Substitutions in a nanobody against ModA

The surface this nanobody covers on ModA, the molybdate-binding protein of Rhodobacter capsulatus, spans the edge of a β-sheet, a glutamine-rich helix and an adjoining loop, with acidic side chains along one side. All structures and binding effects here come from computer models, and none is an experimental finding.

Target sequence: GEVIAAVAANFTEPAKEIGALFTEKTGHTVTYAFGPSGQFYTQITQGAPFEVFLSADASRPKKAVEEGYAVPGSDFTYAVGKLVLWSADPARVDDKGAVLKTDLEHVAIADPKSAPYGAAAIEVMQKLGVYETLEPKLVTGKSISQAYEFAATGNAPVGFVAYSQVIGKEGGSSWMVPQDLYKPIKQDAVLLKTGAEDAAAKAYLDFLKTPEALEIIRKYGYVTE

Starting nanobody: EVQLVESGGGLVQPGGSLRLSCAASGFTIRDSYFIGWVRRAPGKGEELVAYIDPYKGKTWYADSVKGRFTISADISKNTAYLQMNSLRVEDTAVYYCARRDRPRRGRPSRLYWGQGTLVTVSS

Numbering is sequential along each chain, not by an antibody scheme, and residues are the binder's unless marked as the target's. The binder meets ModA with both its framework and its variable loops, the CDRs. Each mutant is compared with the baseline, the best design so far, which stays unchanged unless a mutant beats it.

1. Problem: What follows from Y to L at position 33 in CDR1, with G to K at position 106, R to H at position 107 and L to M at position 111 in CDR3? Solution: The mutant is predicted to impair binding. Leucine cannot make the tyrosine's hydrogen bond to the backbone of target G47, and framework E46 loses its backbone bond to target Y32. M111 preserves the packing against target E2 and I4. No single substitution can be blamed.

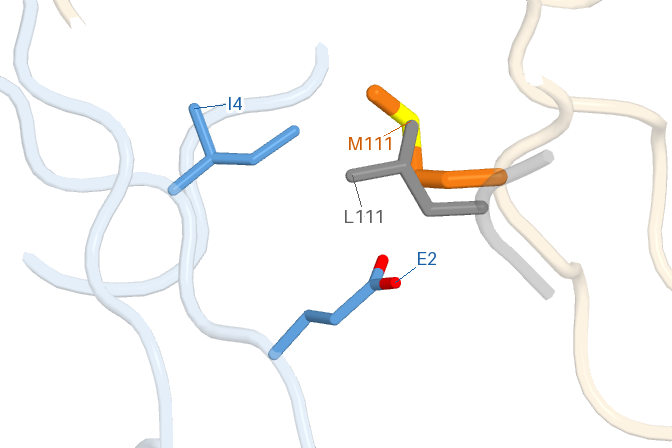
L to M at position 111, with the old side chain gray, the new one orange and target E2 and I4 blue. Only one of the repeated predictions is pictured each time, with dashes for its possible hydrogen bonds; the text goes by what most predictions agree on, which may be fewer bonds.

2. Problem: What about Y to I at position 51 in CDR2, with P to K at position 108 and L to R at position 111 in CDR3? Solution: The calculation slightly disfavors them. I51 still lies against target P49 but gives up contact with target A48 and the hydrogen bond to target Q43. A new salt bridge from R111 to target E2 may partly compensate.

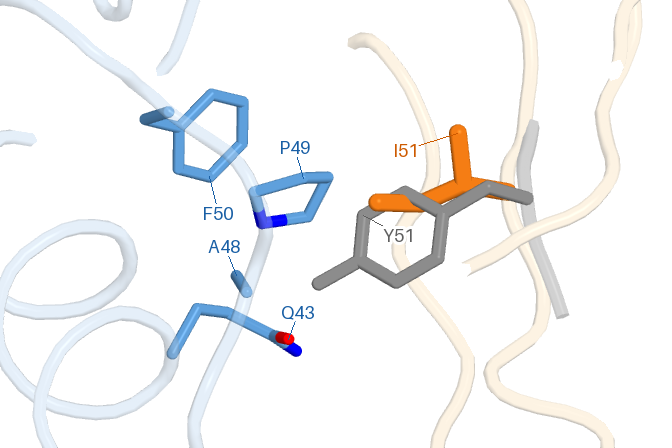
Y to I at position 51, with target Q43, A48 and P49.

3. Problem: How does Y to L at position 33 fare with R to K at position 100 in CDR3? Solution: The pair is predicted to impair binding. Lysine retains the salt bridge to target E51, but position 33 loses its hydrogen bond to target G47, and framework W60 shifts from target Q43 to Q39.

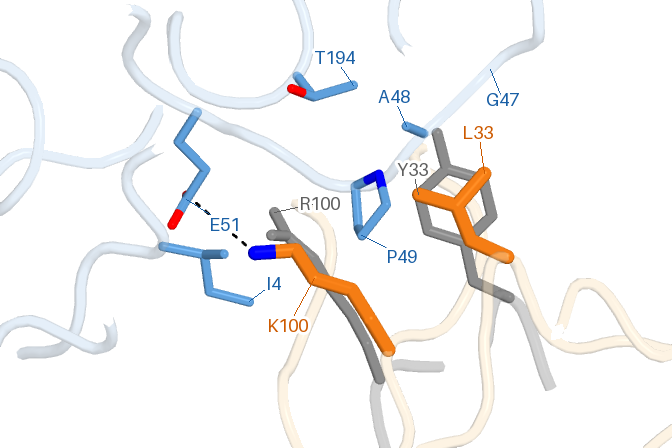
Both substitutions, at positions 33 and 100, with target G47, P49 and E51.

4. Problem: What if R to G at position 107 joins Y to L at position 33 and R to K at position 100? Solution: This mutant is strongly disfavored, and the model cannot place it reliably. It differs from the previous mutant only at position 107, where the baseline's arginine merely grazes target E197. Glycine may loosen the loop in this particular sequence, but the contacts do not explain the drop.

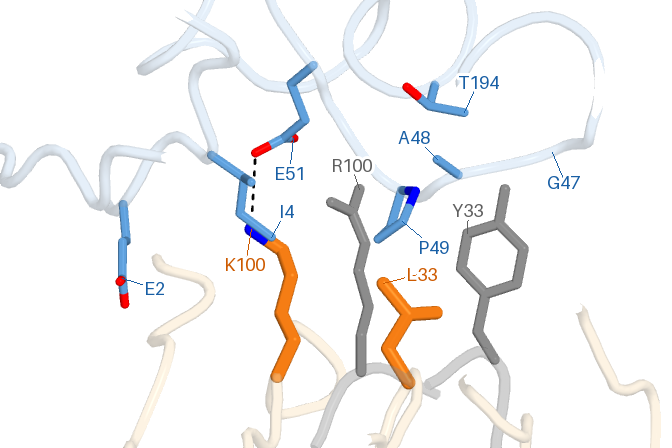
The substitutions to L33 and K100, with target G47, P49 and E51.

5. Problem: What comes of Y to T at position 33, T to Q at position 59 in CDR2 and L to H at position 111? Solution: Predicted binding is about the same. T33 lets go of the target, while H111 keeps the leucine's packing and adds a hydrogen bond to target E51. Gain and loss may cancel.

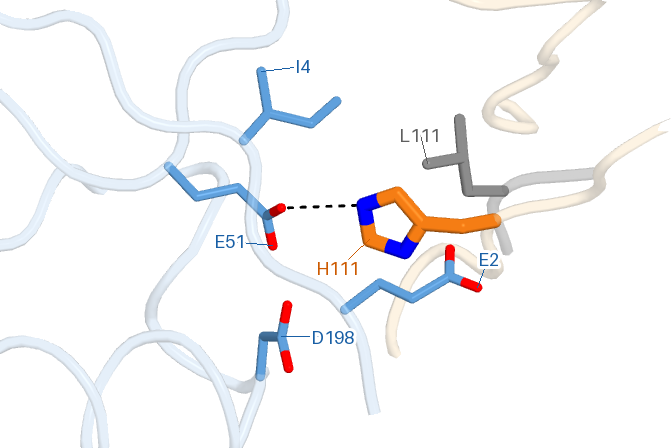
L to H at position 111, with target E2, I4 and E51.

6. Problem: What do P to R at position 103 and P to S at position 108 do in CDR3? Solution: They are predicted to improve binding, and the mutant becomes the baseline. Direct contacts explain little: position 103 stays off the target, and S108 only brushes target E197 and D198. Elsewhere, K58 gains a hydrogen bond to target Q46. Added positive charge may suit the acidic patch beside this loop.

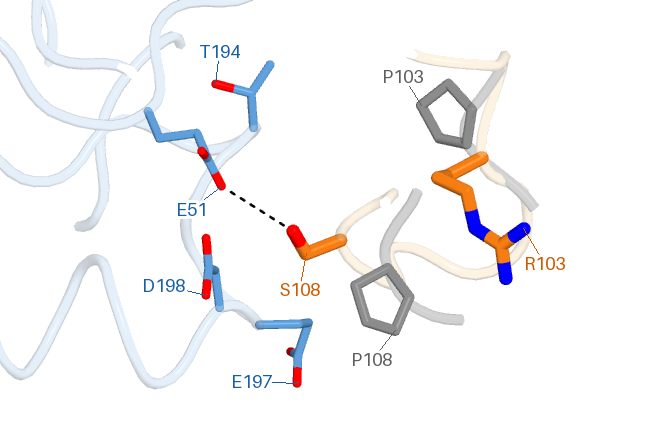
The substitutions to R103 and S108, with target E197 and D198.

7. Problem: What is the effect of K to I at position 58 in CDR2, with R to P at position 105 and S to R at position 108 in CDR3? Solution: The calculation favors this mutant, and all three substitutions enter the baseline. The long, positive R108 reaches target E51 and D198 to form salt bridges, and hydrogen-bonds to the backbone of target E2. I58 loses the lysine's hydrogen bond but stays against target Q46, and the T59 backbone gains a bond to target Q43. The credit belongs to the set.

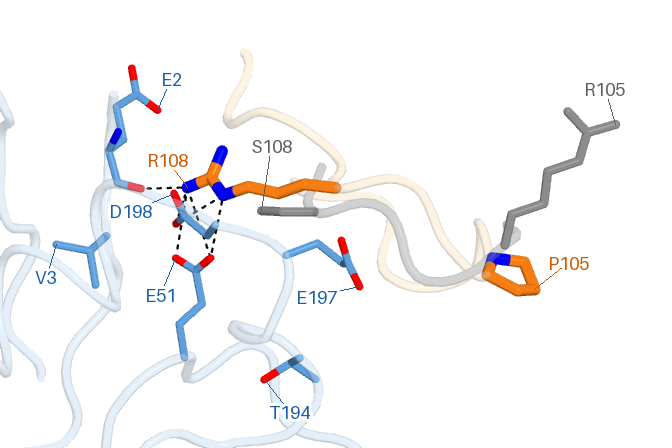
The substitutions to P105 and R108, with target E2, E51 and D198.

8. Problem: How does the baseline respond to T to S at position 28 in CDR1, Y to K at position 55 in CDR2 and R to G at position 107? Solution: The prediction hardly moves. None of the replaced residues has a lasting hold on the target, which may explain the tolerance. R100 exchanges its salt bridge for hydrogen bonds to the target backbone at P49 and T194.

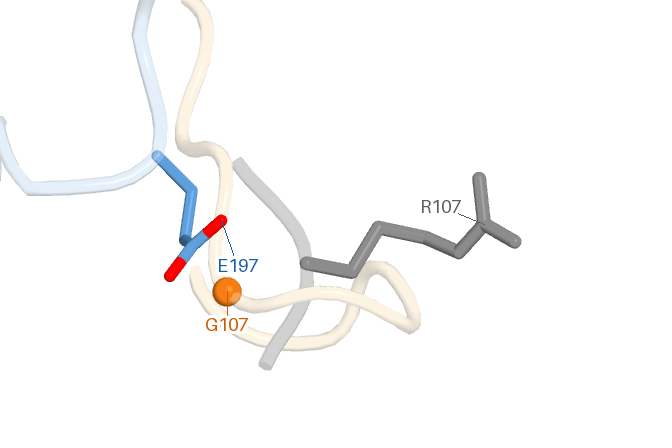
R to G at position 107, with target E197.

9. Problem: What happens with R to H at position 100 and R to N at position 108? Solution: The calculation is essentially indifferent. The arginines' salt bridges disappear, while H100 settles against target P49 and framework R88 pairs with target E149. Either the new contacts compensate, or the old bridges add little, as is common for charges exposed to water.

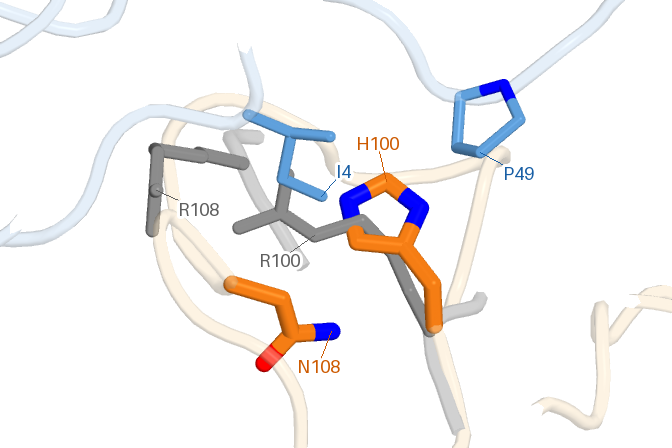
The substitutions to H100 and N108, with target I4 and P49 and the old binder overlaid on the new pose.

10. Problem: What results from F to L at position 34 in CDR1, Y to I at position 51, K to I at position 56 in CDR2 and G to D at position 106? Solution: They are predicted to impair binding severely, leaving no dependable pose. In the baseline, F34 and Y51 both cover target P49, and Y51 hydrogen-bonds to target Q43. Removing both aromatic rings is a plausible cause, and D106 might also repel target E197.

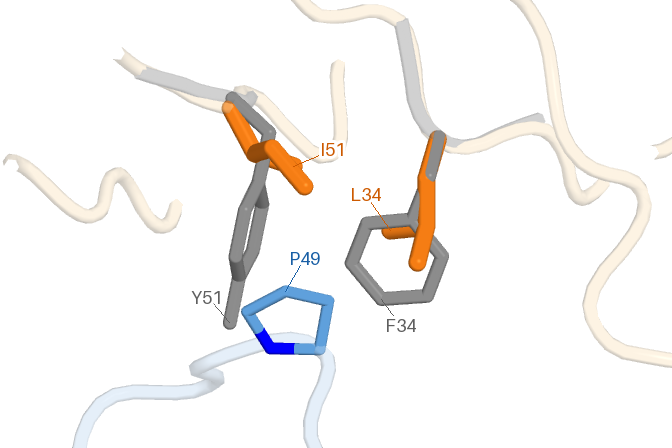
The substitutions to L34 and I51, with target P49 and the old binder overlaid on the new pose.

11. Problem: How do F to M at position 34 and R to K at position 108 compare with the baseline? Solution: They come out about level in the calculation. Methionine, flexible and nonpolar, covers target A48 and P49 where phenylalanine covers G47 and P49. K108 holds none of the arginine's contacts despite sharing its charge, though S109 gains a hydrogen bond to target E51.

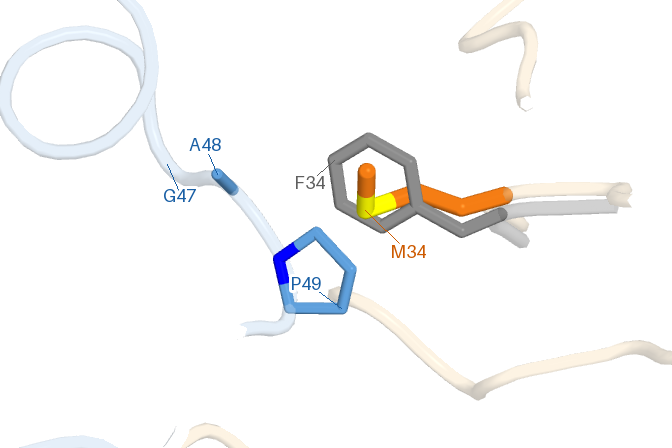
F to M at position 34, with target G47, A48 and P49.

12. Problem: What about P to R at position 105 with R to P at position 108? Solution: The pair is predicted to impair binding slightly. R105 makes no lasting contact, and P108 only grazes target E197. The lost salt bridges seem an insufficient reason, since the mutants with N108 and K108 lose them too. Moving a rigid proline may alter the loop's shape.

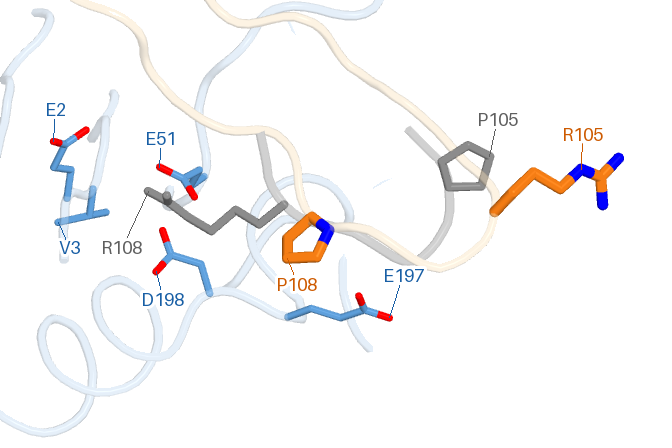
The substitutions to R105 and P108, with target E51, E197 and D198.

13. Problem: What follows from F to L at position 34 and T to P at position 59? Solution: This mutant is disfavored by the calculation. L34 keeps contact with target P49 but not G47. Position 59 loses its backbone hydrogen bond to target Q43, plausibly because proline has no amide hydrogen and constrains the chain. Y51 and I58 also lose some packing, and either substitution could be responsible.

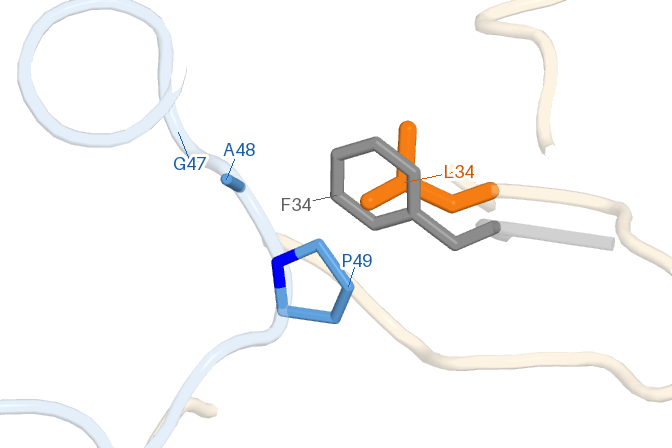
F to L at position 34, with target G47, A48 and P49.

14. Problem: What comes of I to L at position 58, R to K at position 100 and R to G at position 102 in CDR3? Solution: Modelled binding is little changed. L58 still rests against target Q46, and K100 keeps the salt bridge to target E51. The hydrogen bond from R102 to the backbone of target G47 goes, but Y33 supplies a replacement, which may cushion the loss.

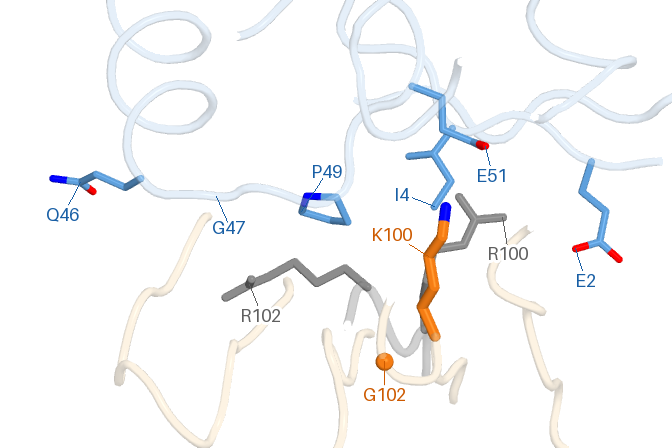
The substitutions to K100 and G102, with target G47 and E51.

15. Problem: How does a mutant with F to Y at position 34, Y to S at position 51 and R to I at position 102 fare? Solution: The calculation strongly disfavors it and yields no trustworthy pose. Serine is probably too short to reach target Q43, P49 and F50 as Y51 does, and isoleucine cannot copy the arginine's hydrogen bond to target G47. Their effects cannot be separated from that of Y34.

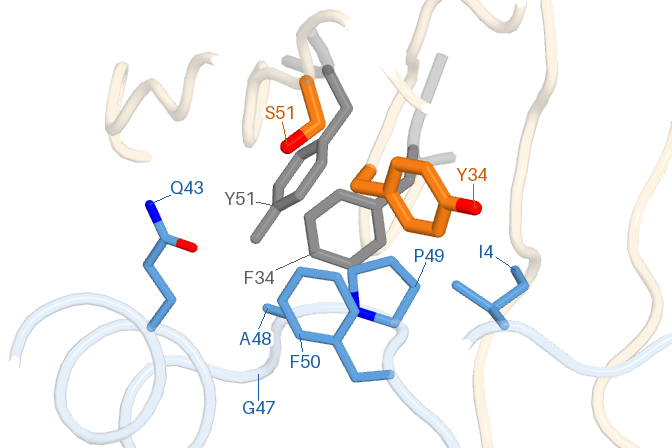
The substitutions to Y34 and S51, with target Q43, P49 and F50.

16. Problem: What is the effect of Y to E at position 51, K to L at position 56, I to Q at position 58 and R to E at position 100? Solution: The set is predicted to impair binding greatly, and its placement is uncertain. A charge replaces the ring that covers target P49 and F50, and an acid replaces the arginine paired with target E51. Lost packing and charge repulsion are both reasonable guesses.

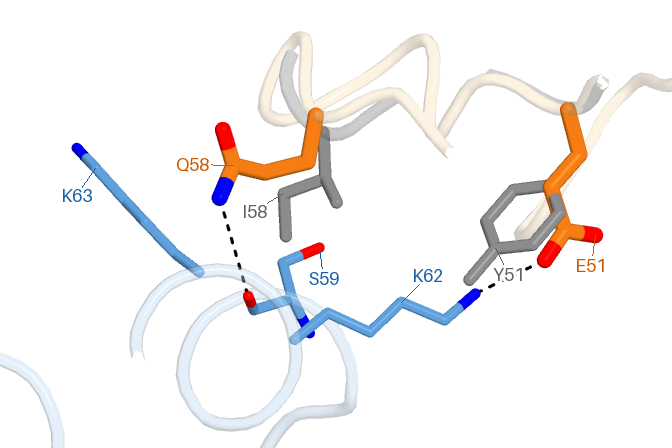
The substitutions to E51 and Q58, with target S59, K62 and K63 and the old binder overlaid on the new pose.

17. Problem: What happens with R to L at position 30 in CDR1, Y to L at position 33, R to I at position 100 and R to G at position 107? Solution: The mutant is predicted to improve binding and becomes the baseline. Position 100 gives up its contact with target I4 and its salt bridge to target E51 to lie against target P49, a nonpolar match that may help, though no mutant isolates it. Positions 30 and 33 are off the target before and after, and G107 only skims target T194. Unlike in the starting design, Y33 has no hydrogen bond to lose, which may be why leucine is now acceptable.

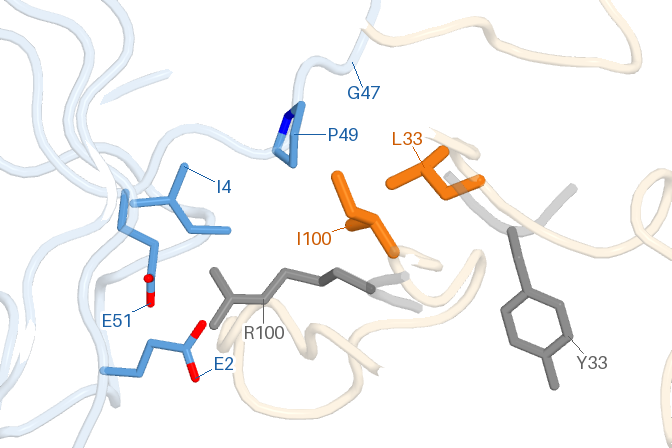
The substitutions to L33 and I100, with target I4, P49 and E51.

This last mutant is the best overall, with a confidently modelled interface and predicted binding far better than at the start. It carries L30, L33, I58, I100, R103, P105, G107 and R108.

Final sequence: EVQLVESGGGLVQPGGSLRLSCAASGFTILDSLFIGWVRRAPGKGEELVAYIDPYKGITWYADSVKGRFTISADISKNTAYLQMNSLRVEDTAVYYCARIDRRRPGGRSRLYWGQGTLVTVSS

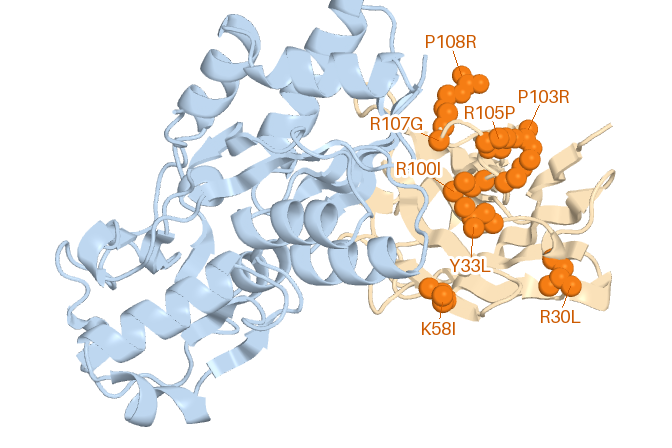
The final complex, with the target pale blue, the binder pale orange and side chains that differ from the start as orange spheres.

The predictions favor a binder that pairs its framework with the target's sheet edge. E46 and L48 form backbone hydrogen bonds to target Y32, D63 does so to target F34, and the large ring of W60 lies against the target's helix. No mutant varies these positions, so their importance is inferred from the structure alone.

Around target P49, the favored side chains are aromatic or nonpolar: tyrosine at position 51, which also hydrogen-bonds to target Q43, phenylalanine or methionine at 34, and isoleucine at 100. Isoleucine or leucine at 58 suits target Q46, and leucine at 111 covers target E2 and I4. Arginine at 108 complements the acidic patch but appears replaceable.

The calculation disfavors every mutant that replaces Y51, as well as those with leucine at 34, proline at 59 or a new acid in CDR3. Each of these comes with other substitutions, so they are choices to avoid on suspicion, with their separate costs unknown.